Reading an antibody interface on the ribonuclease P protein, one mutant at a time

The target is the ribonuclease P protein component from Cytophagales: MEGTNHTYRKYSFPKRERLSSKKLIDALFTKGASFYFYPFSVRFLLADENTTCHQFMVSVSKRNFKRAVDRNRIKRLIRESYRLHKHLLDEHLPQGKFLLIAYIYTGKEIHPYDFIESKLVDSFRRLKSKMDQ
The starting binder is an antibody Fv, a heavy-chain and a light-chain variable domain: VH: DVQLQESGPSLVKPSQTLSLTCSVTGDSDSDDRRSWIRKFPGNRLEYMGYVSYNGRTRYNPSLKSRISITRDTSKNQYYLDLNSVTTEDTATYYCANDFLDYWGQGTLVTVSA VL: DIVLTQSPATLSVTPGNSVSLSCRASQSIVTSLHWYQQKSHESPRLLIKYAKFRHSGIPSRFRGRGRGTRFRLSINSVETEDFGMYFCQQDTRYLETFGGGTKLEIK

A model of the two together, with the target as the first chain:
């Protein structure tokens, strides 16, 4: 989301915004704060000063959803909602500060996109409250 | 579902402290902030401030040192103290949750000699 | 502080017609704008969050739009239960503030 003409890029979800570093994931799950917000369990950690964007990951348990097609569908719904609404996170952070974020799906069924979208947006309000502490 | 209920005196004399209690039920402790809002005659709403689960507060600067919001987690209650009131503090006082999507019924407090 | 200016102050409408209410912010709040309804002797009721997302249980005739500094709440085919006060509210990292309200009344 950089440069002068960015409506299209503002809503992209490029590889650099995907949390995939084992070291950073380990830090998120050992040092990060967490909260529950059905259908999500959320982990977050303020990223170090060298970070230039939020890094986001989604996890769906093989125990809860045996079929890969189902897990991938859930991940796609959550990523699409994140892609469209991640800009709301910037309104709650000091300028130049970014998060490592993990959303773990805890629902027992695949909810419709509208439900997931509404819950994800609401969870950002909860995340704001947790960060102000 | 969260339910909030304000309680306290309906009449306070000028220069005294207005003290209100908000009792919360149905809350699973997923909410971090407990807010106070007031509505003046003439329908103007003013956000007064909040207290978080860990006791941190944030107050409307216009209320500065007059306001104190505290909580008792064991009773699931939180409190508003507004010092040195004047007739301009006459308003309906609401408590509300973190998202301001659940509000108490409101309590009218009149400040009058 | 972020000042929210609502217009018009009063809006008279015949049931069945549609209306649009305006809220303007003194500086950009991106989409951190929420709409409330308050009827006489009731507490405020959240209608729309983050400019466009209807809160649970809110009828589809209520629609929000806007970004930055200019926001609107539309009510299609106003029903008699819709009359009352409407407030916008912002919750950026600045102090939360409310608009002055729009009274929706029967024509």

In bacteria, this protein partners the catalytic RNA that trims precursor tRNAs. Residues are numbered sequentially along each chain as shown. The structures are models and every effect on binding reported here is a computed estimate; nothing has been measured.

Where does the antibody sit? Mostly on target helices. The heavy chain faces the C-terminal stretch, where basic Arg125, Arg126 and Lys128 lie close to acidic Asp132. The light chain covers His87 to Gln95, along with Glu117, Val121 and Asp122. The site mixes both charges with greasy patches, so each position must suit its own neighbors. The starting design is our first baseline.

Take a mutant with two heavy-chain substitutions: histidine in place of Arg33 in CDR-H1, and tryptophan in place of Phe99 in CDR-H3. Arg33 pairs with target Asp132 but sits near like-charged Lys128; Phe99 packs against Phe37, Arg125 and Arg126. Is this mutant worth pursuing for binding? No, it is predicted to bind far worse, and the baseline stands. The model gives no reliable placement, so new contacts can't be read. Tryptophan's extra bulk may not fit where phenylalanine did, but the pair is not separated.

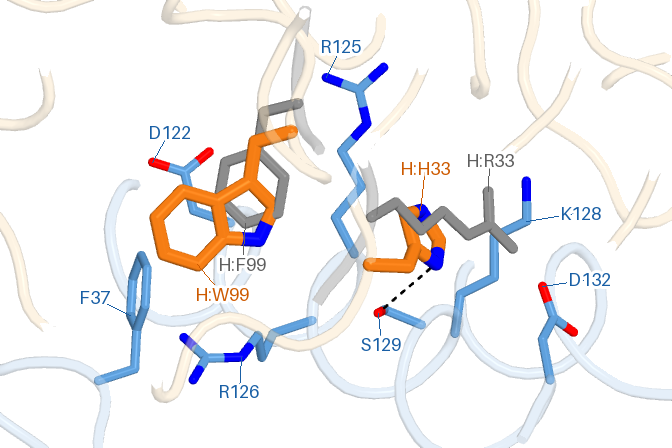
Heavy-chain Phe99 to tryptophan and Arg33 to histidine, old side chains in gray and new ones in orange, with target residues including Arg125, Lys128 and Asp132 in blue. Dashes in these pictures mark polar contacts in a single prediction; only those that persist from model to model count as bonds in the text.

Now put lysine in place of heavy-chain Arg33, and serine in place of light-chain Arg93 in CDR-L3. Arg33 has the contacts just described; Arg93 only grazes Asp90, Glu91, Leu93 and Gln95. How would you classify the effect on interface affinity: enhancing, neutral or detrimental? Detrimental, and by a large predicted margin, so the baseline is unchanged. Again the binding pose is uncertain. Lysine keeps the positive charge at 33, while serine removes one beside acidic Asp90 and Glu91, which may contribute.

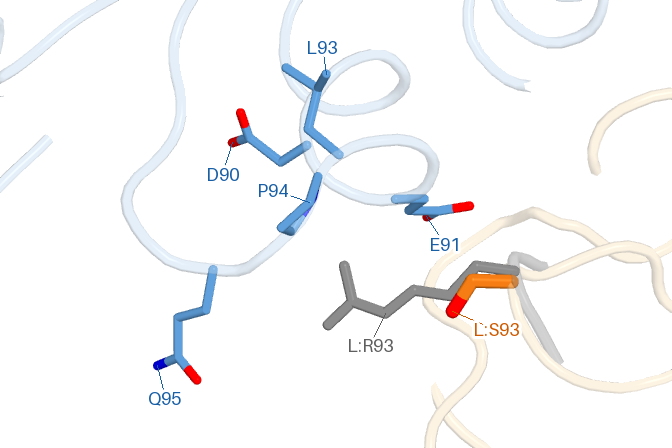
Light-chain Arg93 to serine, laid onto the earlier design's pose, near target Asp90, Glu91 and Leu93.

Next come three substitutions: asparagine in place of heavy-chain Ser52 in CDR-H2, glutamine in place of light-chain Phe53 in CDR-L2, and aspartate in place of light-chain Thr92 in CDR-L3. Ser52 packs on target Gln133, Phe53 on Glu117 and Val121, and Thr92 makes a backbone hydrogen bond to Lys128. If we swap these in, does the binder hold onto the target any differently? Yes, it is predicted to lose hold badly, and the baseline stays. No trustworthy contacts emerge. Polar glutamine probably suits Val121 less well than an aromatic ring does, though the three changes came together.

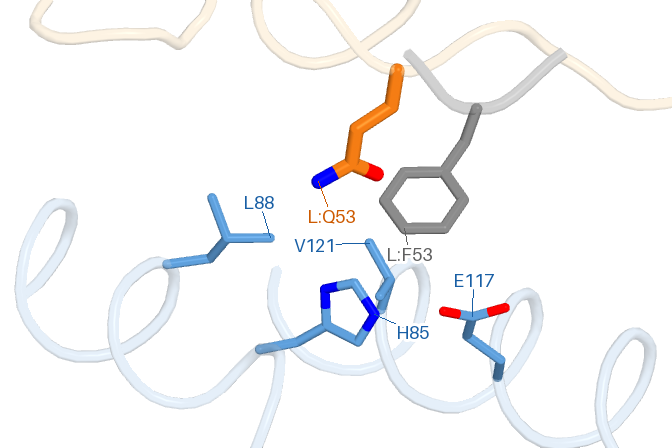
Light-chain Phe53 to glutamine, with target Leu88, Glu117 and Val121.

Consider two light-chain substitutions in CDR-L1: alanine in place of Val30, which packs on target His87 and Glu91, and asparagine in place of Ser32, which hydrogen-bonds to Glu91. Worth pursuing for binding? No, this mutant is predicted to bind worse, so we keep the baseline. The new contacts are too uncertain to describe. Alanine offers less nonpolar surface than valine, a possible reason, but asparagine's share is unknown.

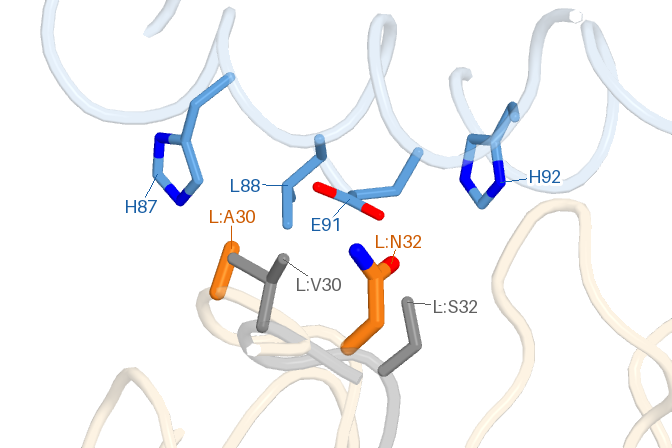
Light-chain Val30 to alanine and Ser32 to asparagine, with target His87, Leu88, Glu91 and His92.

What about three light-chain substitutions: arginine in place of Thr31, asparagine in place of Lys49, and tyrosine in place of Asp91? Thr31, in CDR-L1, makes only slight contact with His87, Leu88 and Glu91. Lys49, in the framework, forms a salt bridge with Asp122. Asp91, in CDR-L3, forms one with Arg125 and a backbone hydrogen bond to Lys128. Enhancing, neutral or detrimental? Detrimental, with a large predicted loss; the baseline remains. The model can't settle the complex. Two charged partners are replaced by neutral residues, which may well matter, but the blame can't be divided.

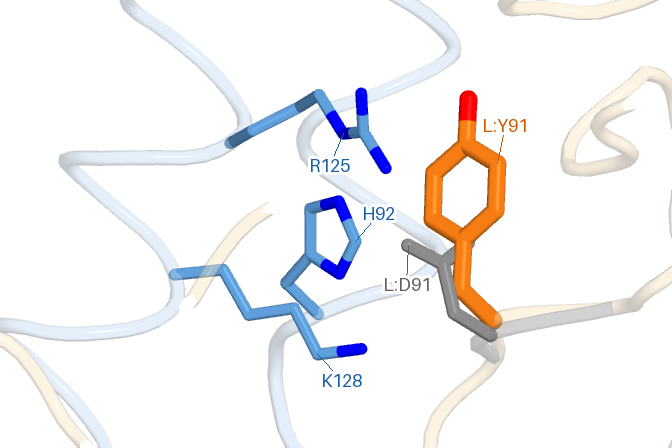
Light-chain Asp91 to tyrosine, laid onto the earlier design's pose, with target His92, Arg125 and Lys128.

Return to heavy-chain Ser52, packed on target Gln133, and put lysine in its place. In the same mutant, put valine in place of light-chain Ser32, which hydrogen-bonds to Glu91. Does the binder hold on any differently? Yes, it is predicted to hold on better, and both substitutions enter the new baseline. The Lys52 side chain hydrogen-bonds to the backbone of Ser129 and Asp132, Val32 packs on Glu91, and heavy-chain Phe99 now also touches Asp122. Lysine's longer reach may help, though valine's part is not isolated.

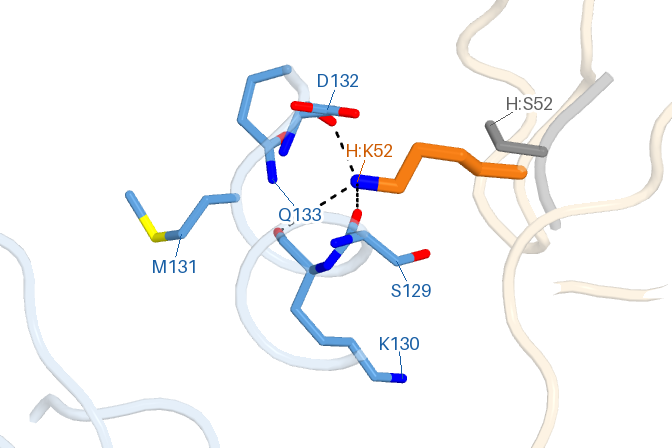
Heavy-chain Ser52 to lysine, with target Ser129, Asp132 and Gln133.

From this baseline, make three heavy-chain substitutions: asparagine in place of Ser30 and histidine in place of Arg33, both in CDR-H1, and glycine in place of Asp98 in CDR-H3. Ser30 makes a backbone hydrogen bond to Arg126. Arg33 pairs with Asp132, packs on Ser129 and sits near Lys128. Asp98 pairs with Arg126 and hydrogen-bonds to Ser129. Is the mutant worth pursuing? Yes, it is predicted to bind better, and all three carry forward. Asn30 packs on Phe35, and its side chain bonds to the backbone of Tyr36. His33 packs on and hydrogen-bonds to Ser129 and Asp132, while Gly98 has no steady contact. Several older contacts go, including the salt bridge from heavy-chain Asp31 to Arg126. Less positive charge near Lys128 may be part of the gain.

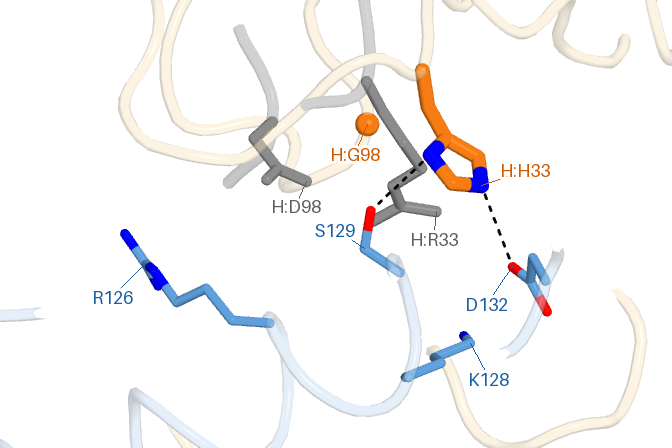
Heavy-chain Arg33 to histidine and Asp98 to glycine, with target Arg126, Lys128, Ser129 and Asp132.

A single substitution now: lysine in place of heavy-chain Arg56 in CDR-H2, which just reaches target Gln133. Classify it: enhancing, neutral or detrimental? Detrimental, by prediction, so Arg56 stays in the baseline. Lys56 finds no steady contact; heavy-chain Tyr50 gains a hydrogen bond to Asp132 while His33 loses its own. The charge is the same, so charge alone can't explain the drop, and the contacts don't settle it.

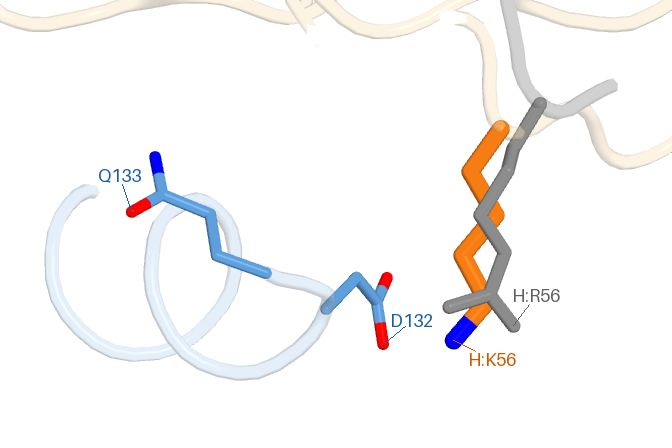
Heavy-chain Arg56 to lysine, with target Asp132 and Gln133.

Suppose that lysine comes with two more heavy-chain substitutions: glutamate in place of Asn30 and serine in place of Lys52. Asn30 holds Phe35 and the Tyr36 backbone, Lys52 bonds to the backbone of Asp132, and Arg56 lightly meets Gln133. Does the binder hold on any differently? Yes, it is predicted to lose hold badly, and the baseline stands. Glu30 shifts to Phe37 and a backbone bond with Arg126, and Ser52 packs on Gln133. Lys56 now packs on Asp132 and Gln133 and bonds to their backbone, yet that doesn't rescue the mutant. Heavy-chain Arg58 also ends up near Lys128, and this like-charge approach may cost something.

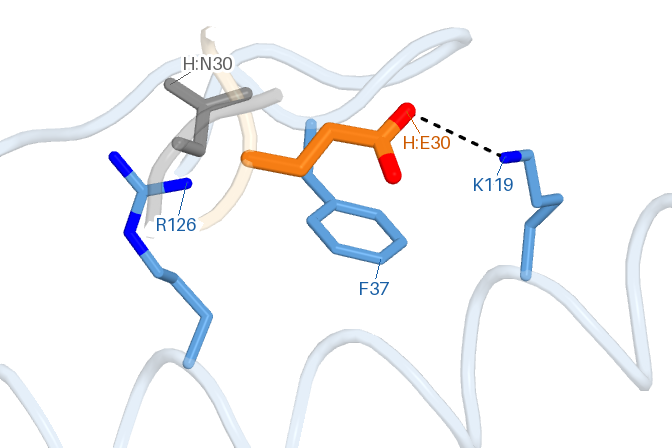
Heavy-chain Asn30 to glutamate, with the old binder laid onto the new pose, near target Phe37, Lys119 and Arg126.

Try asparagine in place of heavy-chain Asp29 in CDR-H1, glutamate in place of heavy-chain Arg56, and isoleucine in place of light-chain Thr92. Asp29 forms a salt bridge with target Arg126, Arg56 touches Gln133 weakly, and Thr92 packs on Glu91. Is this worth pursuing for binding? No, the predicted loss is large, and nothing carries forward. The modelled interface is too unsure to read. Neutral asparagine can't keep the salt bridge with Arg126, a plausible contributor among three.

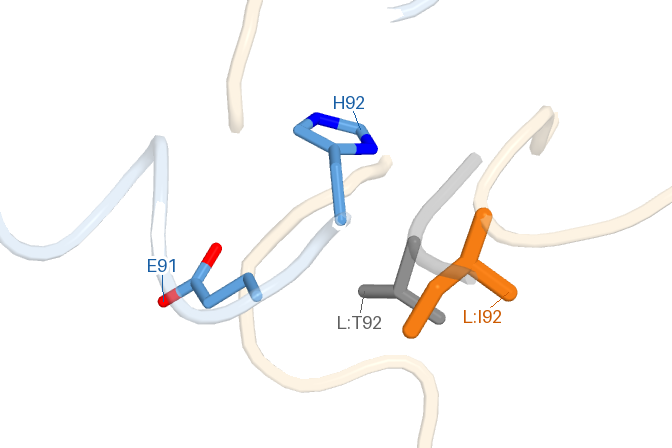
Light-chain Thr92 to isoleucine, with target Glu91 and His92.

Another trio: threonine in place of heavy-chain Arg56, tyrosine in place of light-chain Ser28 in CDR-L1, and lysine in place of light-chain Arg93. Arg56 and Ser28 have only marginal contact, with Gln133 and Glu91. Arg93 does more: it packs on Leu93 and Pro94, its side chain bonds to the backbone of Asp90, and its backbone bonds to that of Glu91. Enhancing, neutral or detrimental? Detrimental, again by a large predicted margin; the baseline holds. Thr56 and Tyr28 make no steady contact, and Lys93 keeps only the backbone bond to Glu91. Lysine preserves the charge but not arginine's other contacts, which may explain part of the loss.

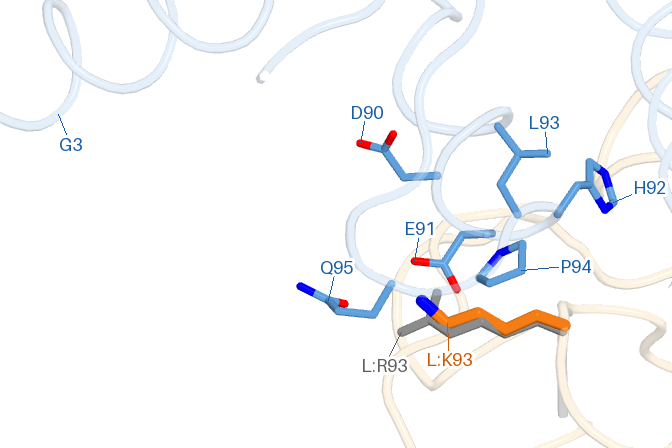
Light-chain Arg93 to lysine, with target Asp90, Glu91, Leu93 and Pro94.

Now place proline in place of heavy-chain Asn30, asparagine in place of heavy-chain His33, and valine in place of light-chain Thr92. Asn30 holds Phe35 and the Tyr36 backbone, His33 engages Ser129 and Asp132, and Thr92 packs on Glu91. Does the binder hold on any differently? Yes, it is predicted to lose hold by a wide margin, so the baseline is kept. The pose shifts: Pro30 touches nothing steadily, Asn33 keeps only Ser129, and Val92 just brushes Glu91 and Lys128. Heavy-chain Asp31 does gain a salt bridge with Lys130, but light-chain Lys52 loses one with Glu117. Proline's side chain can't hydrogen-bond as asparagine's does, one likely factor.

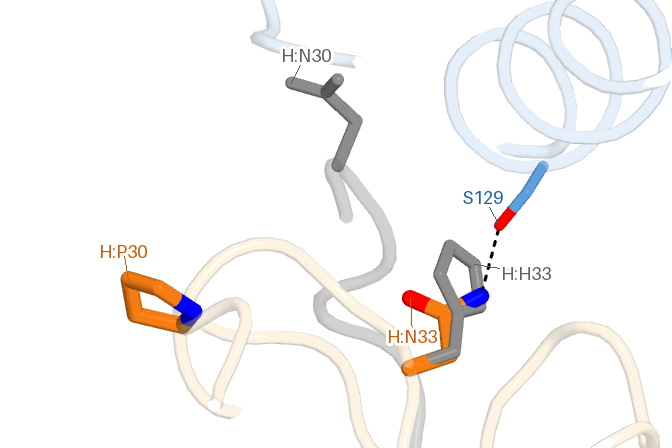
Heavy-chain His33 to asparagine and Asn30 to proline, with the old binder laid onto the new pose, near target Ser129.

Change one residue only: leucine in place of light-chain Asp91, whose backbone hydrogen-bonds to target His92 and Lys128. Is it worth pursuing? No, this mutant is predicted to bind far worse, and Asp91 stays in the baseline. Leu91 has no steady contact, and the damage reaches the heavy chain, where His33 loses Asp132 and Phe99 loses its backbone bond to Arg125. The missing negative charge near basic Lys128 is a reasonable suspect.

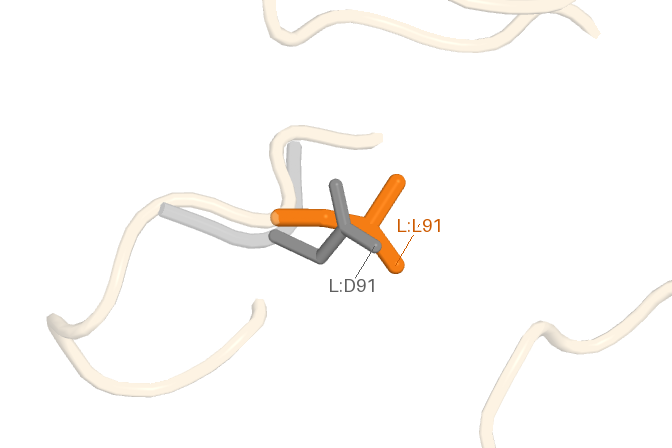
Light-chain Asp91 to leucine, with the old binder laid onto the new pose and no target residue close enough to be drawn.

Another single substitution: tyrosine in place of light-chain Glu96 in CDR-L3, which only skims target Lys128. Enhancing, neutral or detrimental? Enhancing, by prediction, and Tyr96 joins the baseline. Tyr96 itself still only skims Lys128. The change shows up nearby: light-chain Asp91 gains a salt bridge with Lys128, and Arg93 packs on Glu91 instead of Pro94. Removing the competing negative charge of Glu96 may free Lys128 to pair with Asp91.

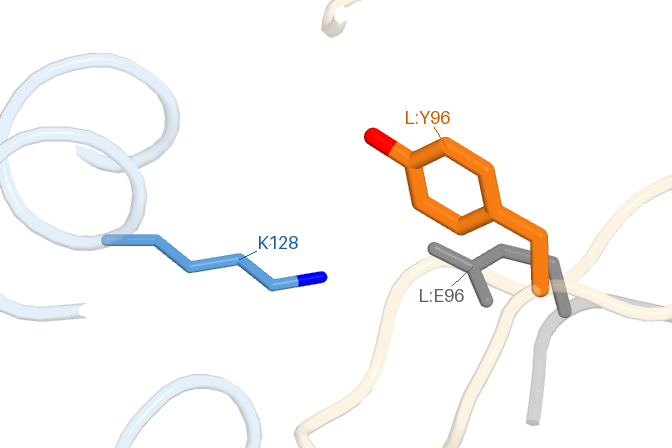
Light-chain Glu96 to tyrosine, with target Lys128.

Finally for CDR-H2, put threonine in place of heavy-chain Lys52, whose side chain bonds to the backbone of Asp132. Does the binder hold on any differently? Yes, it is predicted to hold on better, and Thr52 enters the baseline. Threonine has only light contact with Asp132 and Gln133, but heavy-chain Arg56 now forms a salt bridge with Asp132 and Tyr50 packs on it. A shorter, neutral residue probably leaves Asp132 open to Arg56.

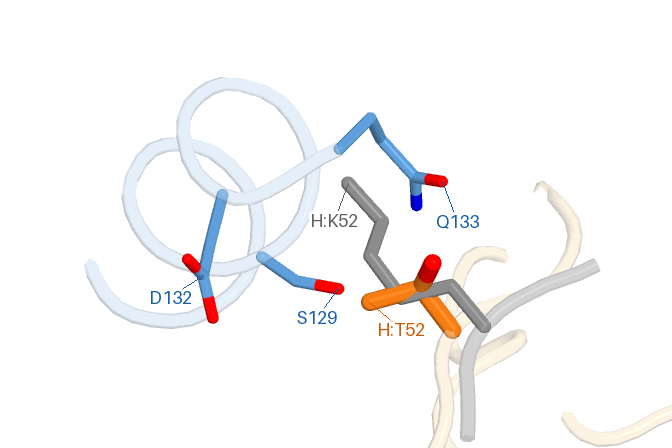
Heavy-chain Lys52 to threonine, with target Ser129, Asp132 and Gln133.

That mutant is the overall best, predicted to bind far better than the starting design. It carries heavy-chain Asn30, His33, Thr52 and Gly98, with light-chain Val32 and Tyr96: VH: DVQLQESGPSLVKPSQTLSLTCSVTGDSDNDDHRSWIRKFPGNRLEYMGYVTYNGRTRYNPSLKSRISITRDTSKNQYYLDLNSVTTEDTATYYCANGFLDYWGQGTLVTVSA VL: DIVLTQSPATLSVTPGNSVSLSCRASQSIVTVLHWYQQKSHESPRLLIKYAKFRHSGIPSRFRGRGRGTRFRLSINSVETEDFGMYFCQQDTRYLYTFGGGTKLEIK

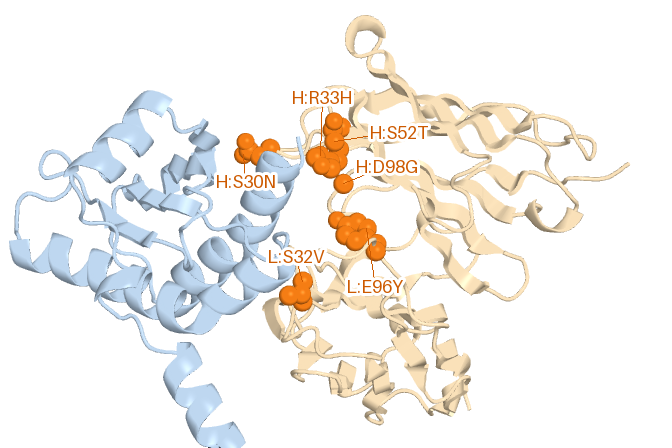
The whole final complex, with the target in pale blue, the binder in pale orange and the side chains that differ from the start as orange spheres.

So what does this target want from a binder? The predictions favor a heavy chain that surrounds Asp132. Arginine at 56 is the clearest need there, since lysine alone weakens predicted binding and every other replacement appears in a losing mutant. Position 52 seems to work best when it is small and neutral enough to leave Arg56 its partner, although serine and asparagine both appear in losing combinations. Histidine at 33 and asparagine at 30 suit Ser129, Asp132 and the Tyr36 backbone, but both arrived in a group. Phenylalanine at 99 is best kept, with tryptophan a tentative suspect.

On the light chain, the firmest lesson is an acidic residue at 91, facing Lys128, with no second acid at 96. Arginine at 93, lysine at 49 facing Asp122, and nonpolar side chains at 30, 32 and 53 also look favorable, though the evidence comes from combined changes. What should be avoided? Above all, losing the charge at light-chain 91 or trading away Arg56; more tentatively, crowding positive charge around Lys128 or putting polar groups where Phe53 meets Val121.